Designing a minibinder for a fungal thioesterase

The target is a thioesterase family protein from Ophiostomataceae, possibly a single domain of it.

Target sequence: MPSIAHLKARKRDDYPFILDYRTRWADNDMYAHMNNSIYNFLFDSVVNTYLIQNSPDNIFDPARRTPQYGMVVHSHTDYFASISFPEVAELGLRVKRLGASSVHYEIGLFSQSVDQVRAVGVFVQVFVDAATNRPNAQTGMHPKLREGLEKIHLKLPGDDEEEAAEAREKVAAKSRL

Starting design: RYYRLEIDFEKGKIRIYLDDGRYFYYDKNKKSWHSAYNGEDLKDLSEETLEILEEAQKIFKWN

Predicted structure:
């Protein structure tokens, strides 16, 4: 995992794509903060907005038949500070990992005009053929989806440490052998 | 206050990691929260921690 310090140091300029979201009264729970369950809806929205706007030839259009869609398999979010109505959220997006059929997005959530990141999320999709609901064994993700995602694929501080920590954890899990 | 929420959508599990090193997980089959390290009774948790757990379990629309 990247250290918490690296994540807390994320800036708007780290993210090639940013989407504004005006928070709603209903986003707050009874504790007067955006409910932590709402964040995944926002992450899903920014990811799909990017795919619609930036995939060549309108290959991803949920209002029409698309050859593939992203199935969400995992998310995790580091919360540093809450956000509440009537703040305006700014959701910055990058691709941190891009596999044959999988994509790991990172989303930085900021409040408008406040520099400190409020939350950093990772959202993991596996692209599957709409006809089968399974990854395409020959091509992986559609080339036009990949082309769009490559435009925002970049490395940030902490990514290498995260990969190393994951590798150590896999070795530790196998230590009984 | 820092915390991490982690969701495995395929297995239907939620994990919460706190800044003091404790973590909890929700098992939707058992419909309950569990402490991973010491079997602590959830009765001793702070109000803020209980709020975080309560909000997170709504992700799967638990009754």
């Amino acid at each position: 995992m990247p250290s918490i310090a690296h994540l807390k140091a994320r800036k708007r300029d780290d993210y090639p794509f940013i989407l504004d979201y005006r928070t709603r009264w209903a986003d707050n729970d009874m504790y007067a903060h955006m409910n932590n369950s709402i964040y995944n809806f926002l992450f899903d929205s920014v990811v799909n907005t990017y795919l619609i706007q930036n995939s060549p030839d309108n290959i991803f259009d949920p209002a029409r038949r698309t050859p593939q869609y992203g199935m969400v398999v995992h998310s995790h979010t580091d919360y540093f500070a809450s956000i509440s109505f009537p703040e305006v959220a700014e959701l910055g997006l990058r691709v941190k990992r891009l596999g044959a059929s999988s994509v790991h997005y990172e989303i930085g959530l900021f409040s408008q005009s406040v520099d400190q990141v409020r939350a950093v999320g990772v959202f993991v999709q596996v692209f599957v053929d709409a006809a089968t609901n399974r990854p395409n064994a020959q091509t992986g993700m559609h080339p036009k989806l990949r082309e769009g995602l490559e435009k925002i694929h970049l490395k940030l501080p902490g990514d290498d440490e995260e990969e190393a920590a994951e590798a150590r954890e896999k070795v530790a899990a196998k230590s009984r052998l | 206050r820092y915390y991490r929420l982690e969701i495995d959508f395929e297995k239907g599990k939620i994990r919460i990691y706190l800044d003091d090193g404790r973590y909890f997980y929700y098992d939707k089959n058992k419909k309950s929260w569990h402490s991973a390290y010491n079997g602590e009774d959830l009765k001793d948790l702070s109000e803020e921690t209980l709020e975080i757990l309560e909000e997170a379990q709504k992700i799967f629309k638990w009754n």

This 63-residue binder lays its first strand alongside the target's strand from Val73 to Tyr79, pairing backbone to backbone. Its helix rests against target Asp29, Tyr31 and Asn35 to Ser37. All structures and binding effects here are computed predictions, not measurements. Each round edits the baseline, the best design so far.

1. Q: Would Y2F+R4N be a predicted gain or loss for binding? A: A large loss. Binder Tyr2 hydrogen-bonds to target Asp78, and binder Arg4 forms a salt bridge with it. Phenylalanine lacks the hydroxyl and asparagine the charge, which may be why the variant finds no reliable placement. The baseline stays.

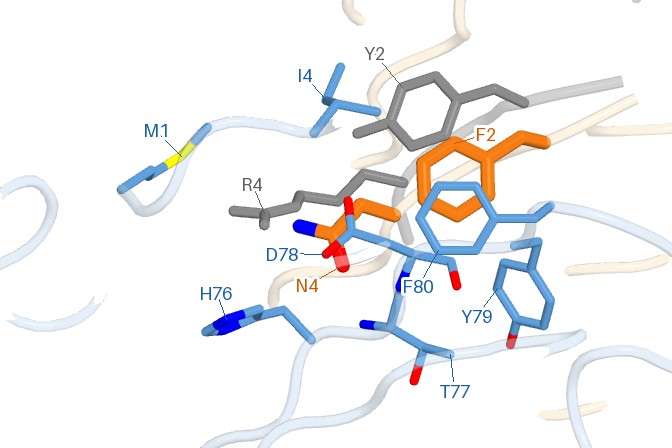
Y2F+R4N laid onto the baseline pose near target His76, Asp78 and Phe80, with old side chains gray, new ones orange and target residues blue. Only one of the repeated predictions is pictured each time, with dashes for its possible hydrogen bonds; the text counts only contacts that most of the models share.

2. Q: Is predicted binding increased, decreased or unchanged by R4K+I7N+F9H? A: Sharply decreased. Lysine keeps Arg4's charge but loses its broad guanidinium group. Binder Ile7 and Phe9 pair with the target strand, and Phe9 also lies against target Val72, Val73 and His74. Making both polar may weaken this end, but without a trustworthy pose the cause is uncertain. All three are dropped.

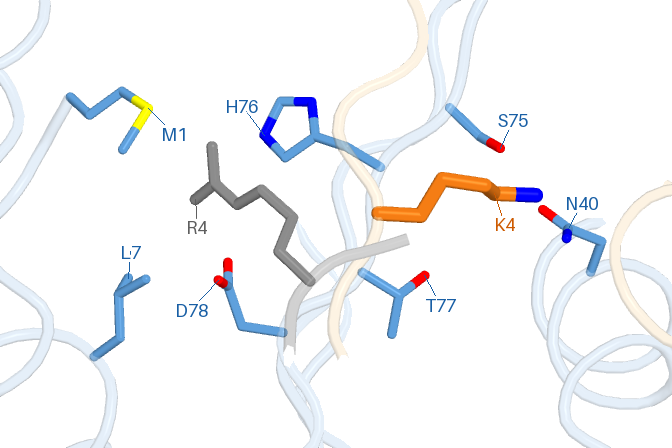
R4K laid onto the baseline pose near target Met1, His76 and Asp78.

3. Q: Going by the prediction, is R4E worth synthesizing for tighter binding? A: No, it probably binds far worse. This lone edit swaps the binder's salt-bridge partner for a negative charge beside target Asp78. Repulsion, plus lost packing against target Met1 and His76, could explain the uncertain docking. Arg4 stays.

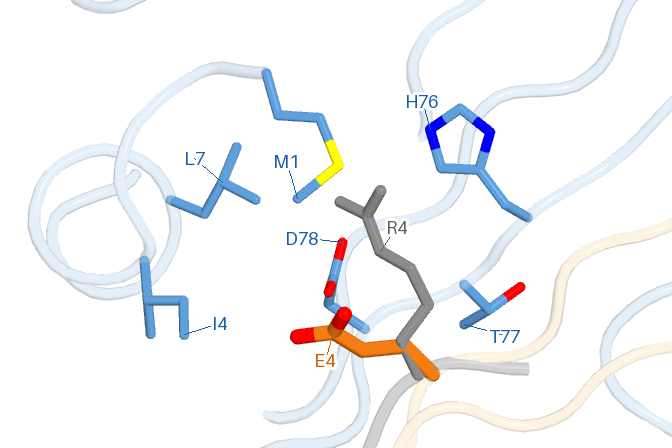
R4E laid onto the baseline pose near target His76 and Asp78.

4. Q: Is Y3M+I7H expected to bind more strongly or weakly than the baseline? A: More weakly. Binder Tyr3 hydrogen-bonds to target Asn36 and rests on target Tyr79. Methionine has neither its ring nor its hydroxyl, while histidine puts a polar ring into the paired strand. Either could contribute to the poorly defined complex, and neither is kept.

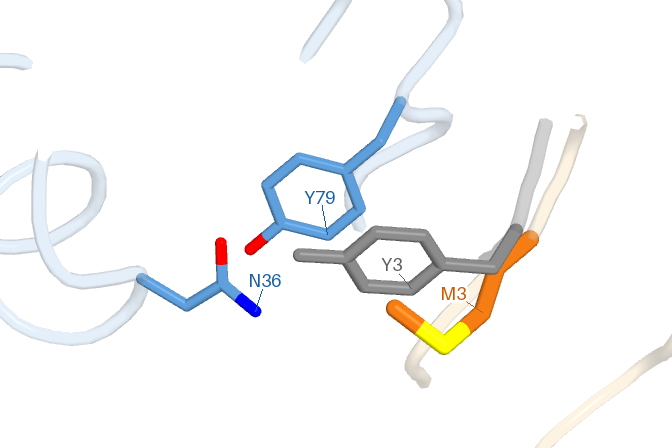
Y3M beside target Asn36 and Tyr79.

5. Q: Is R4K+E55H predicted to be favourable or unfavourable for binding? A: Unfavourable. Histidine removes the like-charge pairing of binder Glu55 with target Asp29, but its ring may fit poorly by target Asn35, or lysine may be an inadequate substitute for Arg4. No dependable pose settles the matter, and the baseline stands.

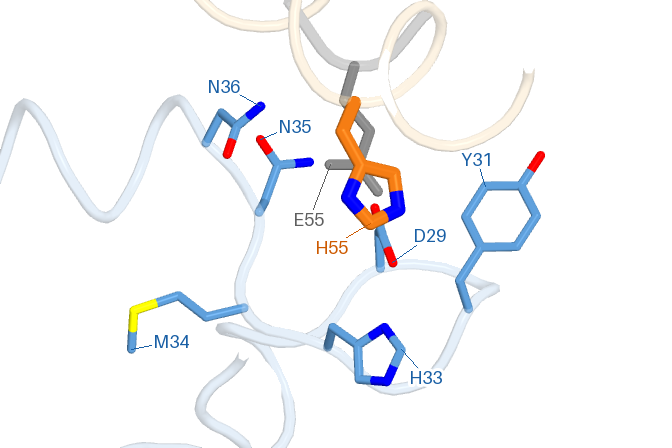
E55H beside target Asp29, Asn35 and Asn36.

6. Q: Does I7V hurt predicted binding? A: No, it helps. Binder Val7 keeps isoleucine's backbone hydrogen bonds to target His74 and Ser75. Elsewhere, binder Trp62 now meets target Phe41, while binder Glu6 leaves target His74. The smaller, still strand-friendly side chain may let the binder settle differently, though its own contacts do not explain the gain. I7V joins the baseline.

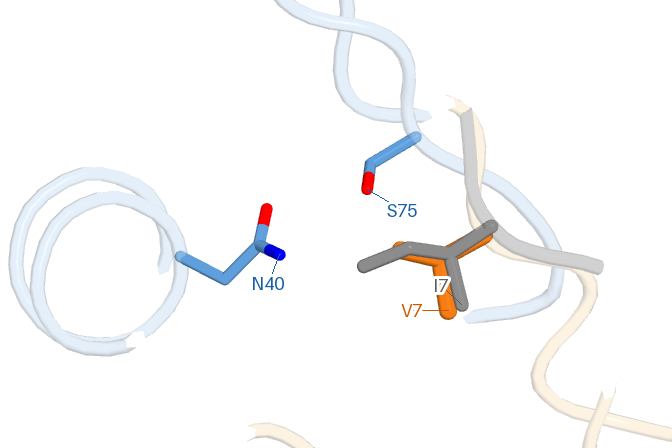
I7V beside target Asn40 and Ser75.

7. Q: Would Y3H+S35T+E55Q bring a computed gain or loss in binding? A: A large loss, with no convincing placement. Histidine shortens binder Tyr3's reach toward target Asn36 and Tyr79. Binder Ser35, on the fourth strand, has no steady target contact, and glutamine neutralizes binder Glu55 beside target Tyr31 and Asn35. Losing Tyr3 is a plausible but unisolated cause. The set is discarded.

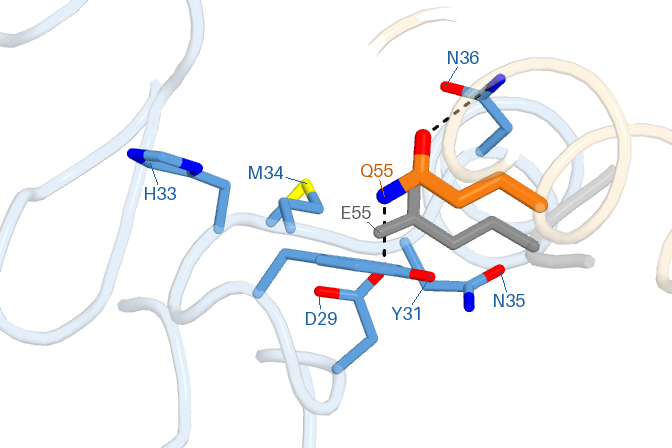
E55Q beside target Asp29, Tyr31 and Asn35.

8. Q: Does R4T+L5Y+E54I increase, decrease or preserve modelled binding? A: It decreases it greatly, leaving the docking unresolved. Threonine cannot form Arg4's salt bridge, tyrosine may crowd binder Leu5's place against target Asn36 and Tyr79, and isoleucine cannot make binder Glu54's hydrogen bond to target Tyr31. The baseline is unchanged.

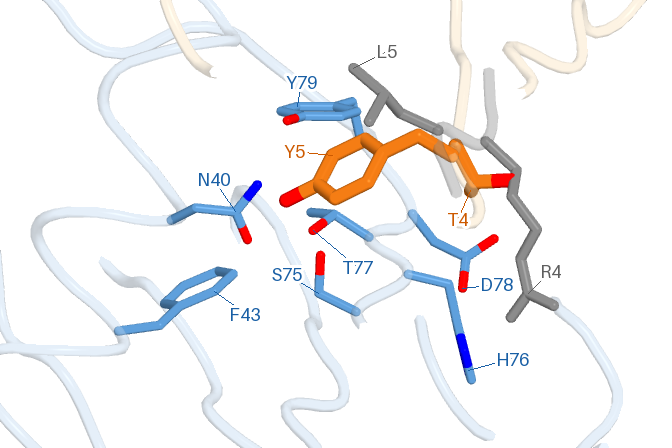
R4T+L5Y laid onto the baseline pose near target His76, Thr77, Asp78 and Tyr79.

9. Q: Does the prediction make L5P+I52P+E55D worth synthesizing for tighter binding? A: No, it probably binds much worse. Proline lacks a backbone NH, so it likely disrupts binder Leu5's pairing with target Thr77. It may also distort the helix at binder Ile52, whose backbone bonds to target Asn36. Aspartate shortens Glu55 but keeps its charge. No clear pose emerges, and none is adopted.

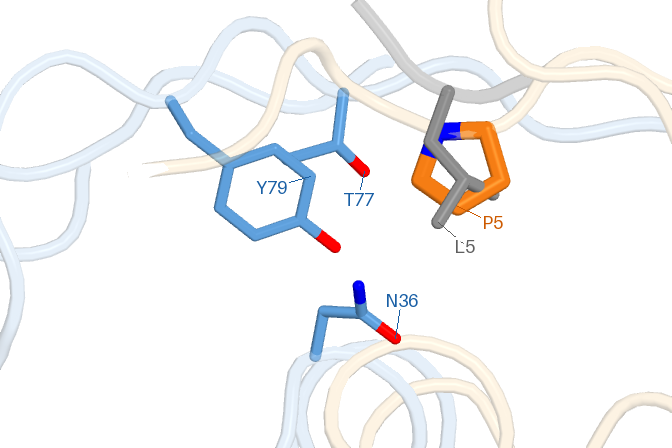
L5P laid onto the baseline pose near target Asn36, Thr77 and Tyr79.

10. Q: Is Y3L+W62A a stronger or weaker predicted binder than the baseline? A: Far weaker. Two binder rings disappear: Tyr3, against target Tyr79, and Trp62, against target Phe41. Losing that packing on both strand and helix may explain why the binder cannot be placed with confidence. Both aromatics stay.

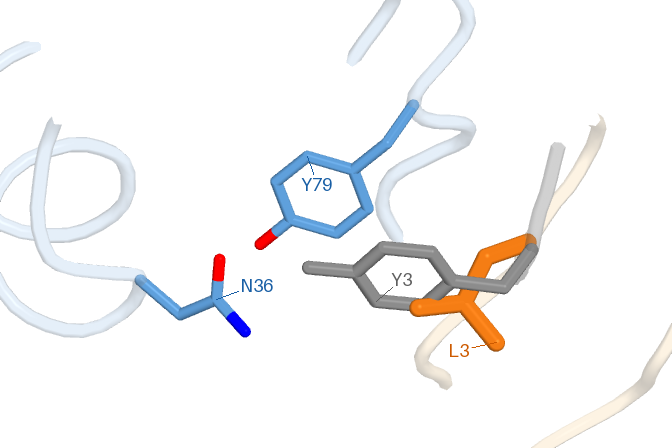
Y3L beside target Asn36 and Tyr79.

11. Q: Is L5I+E47P+E55Q expected to be favourable or unfavourable for binding? A: Favourable. Binder Ile5 keeps leucine's contacts, and Pro47 only grazes target Tyr31. Binder Gln55 gains a hydrogen bond to target Asp29, as suits an amide facing an acid. Binder Arg4 adds a hydrogen bond to target His76, while Tyr3 loses its bond to target Asn36. Gln55 is an attractive explanation, but it also appeared in round 7's loss and is never tested alone. All three enter the baseline.

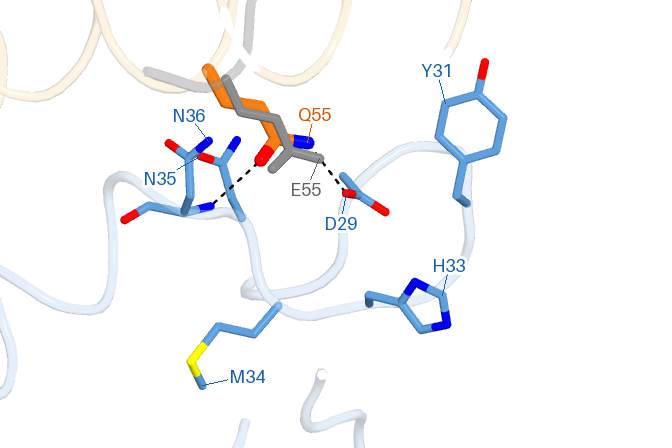
E55Q beside target Asp29, Asn35 and Asn36.

12. Q: Is R4F+E10D predicted to hurt binding? A: Yes, badly. Phenylalanine offers neither Arg4's salt bridge to target Asp78 nor its hydrogen bond to target His76. Aspartate shortens binder Glu10, which lies against target Val73. The pose is unreliable, but round 3 makes the missing arginine the likelier cause. Neither edit is retained.

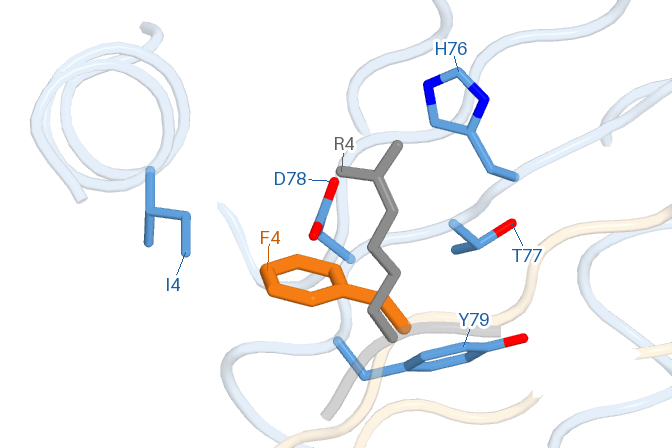
R4F laid onto the baseline pose near target His76 and Asp78.

13. Q: Would F9Y+E51L be an expected gain or loss for binding? A: A gain. Binder Tyr9 preserves phenylalanine's packing and adds hydrogen bonds to target Asn40 and Ser75. Leu51 removes a negative charge near target Asp29 and packs against target Asp29, Met30 and Tyr31. Binder Glu48 and Ile59 also gain contact with target Tyr31 and Asn40, respectively, while Gln55 stops packing on target Asn36. Either edit could be responsible, and both carry forward.

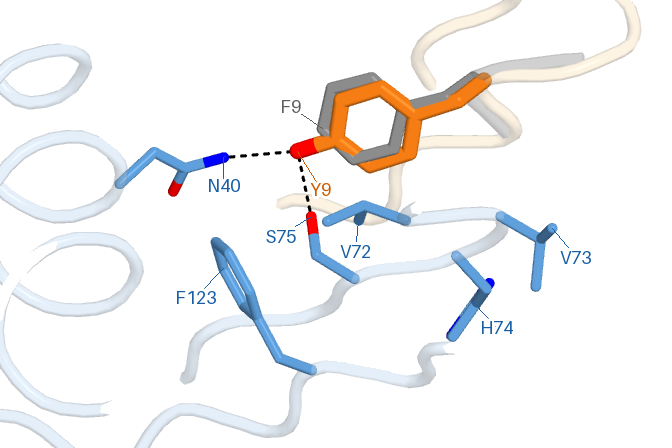
F9Y beside target Asn40, Val73 and Ser75.

14. Q: Is computed binding increased, decreased or unchanged by Q55T? A: Decreased. Binder Thr55 still touches target Asn35 and hydrogen-bonds to target Asn36, but loses both the hydrogen bond and the packing with target Asp29. It is probably too short, and its branched side chain suits a helix less well. Gln55 remains.

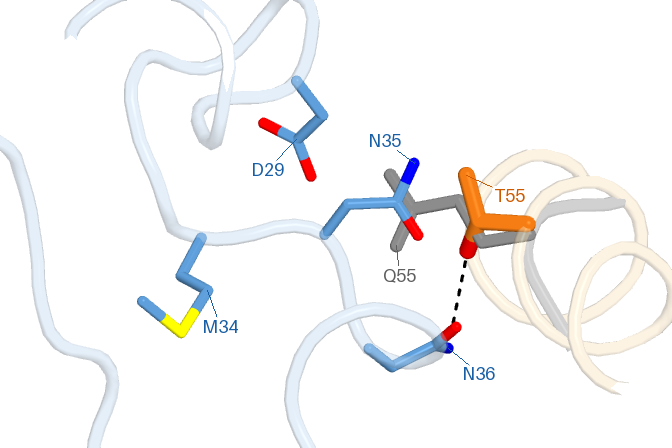
Q55T beside target Asp29, Asn35 and Asn36.

15. Q: On the prediction, is E10L+K58E worth synthesizing for tighter binding? A: Yes, likely worth it. Binder Leu10 keeps the contact with target Val73, now with a nonpolar side chain. Binder Lys58 only brushed target Asn35 and Ser37, whereas Glu58 hydrogen-bonds to both, its carboxylate suiting their donor groups. Their separate contributions are unknown, and the pair joins the baseline.

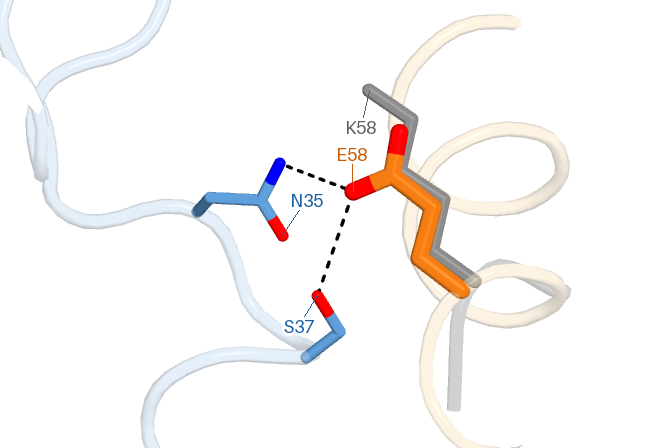
K58E beside target Asn35 and Ser37.

16. Q: Is Y2L+R4H+D8N modelled as a stronger or weaker binder than the baseline? A: Much weaker, with no credible pose. Leucine loses binder Tyr2's hydrogen bond to target Asp78, and the shorter, mostly neutral histidine is unlikely to replace Arg4's salt bridge. Binder Asp8 only skims target Val73, so its edit seems less consequential. The baseline holds.

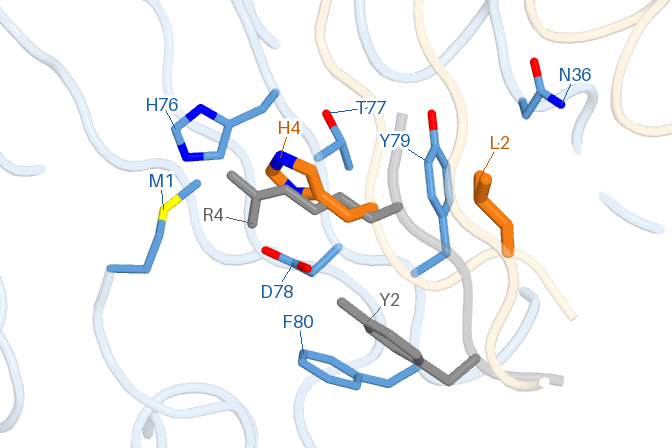
Y2L+R4H laid onto the baseline pose near target His76, Asp78 and Phe80.

The best design overall comes from round 15 and carries L5I+I7V+F9Y+E10L+E47P+E51L+Q55 in place of glutamate, together with K58E. Its interface is confidently modelled, and its predicted binding is far better than the start's.

Final design: RYYRIEVDYLKGKIRIYLDDGRYFYYDKNKKSWHSAYNGEDLKDLSPETLLILEQAQEIFKWN

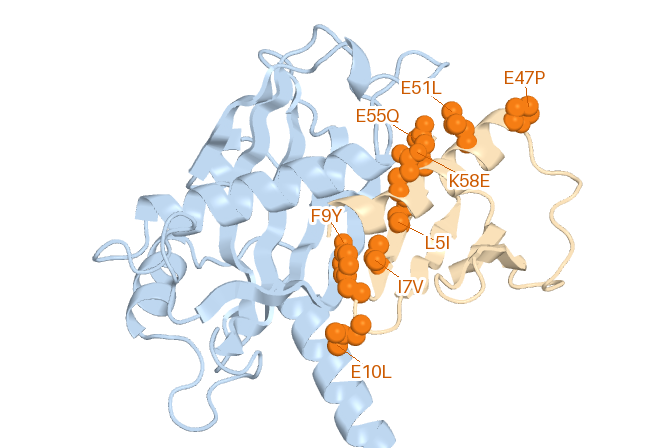
The final complex, with the target pale blue, the binder pale orange and side chains that differ from the start as orange spheres.

Against this target, the predictions favor a binder strand paired through positions 3, 5, 7 and 9. Arg4 and Tyr2 hold target Asp78, and Tyr3 covers target Tyr79. Branched nonpolar residues suit positions 5 and 7, with valine preferred to isoleucine at 7. Tyr9 combines packing with hydrogen bonds to target Asn40 and Ser75, and Leu10 meets target Val73.

On the binder's helix, the predictions favor uncharged residues near target Asp29: nonpolar Leu51 and the long amide of Gln55. Glu58 supplies acceptors for target Asn35 and Ser37, and Trp62 offers a large ring to target Phe41. They argue against replacing Arg4, especially with an acid, and against threonine at 55. Less certainly, since these edits came in combinations, they also discourage removing Tyr2, Tyr3 or Trp62, making position 7 polar, or putting proline at 5 or 52.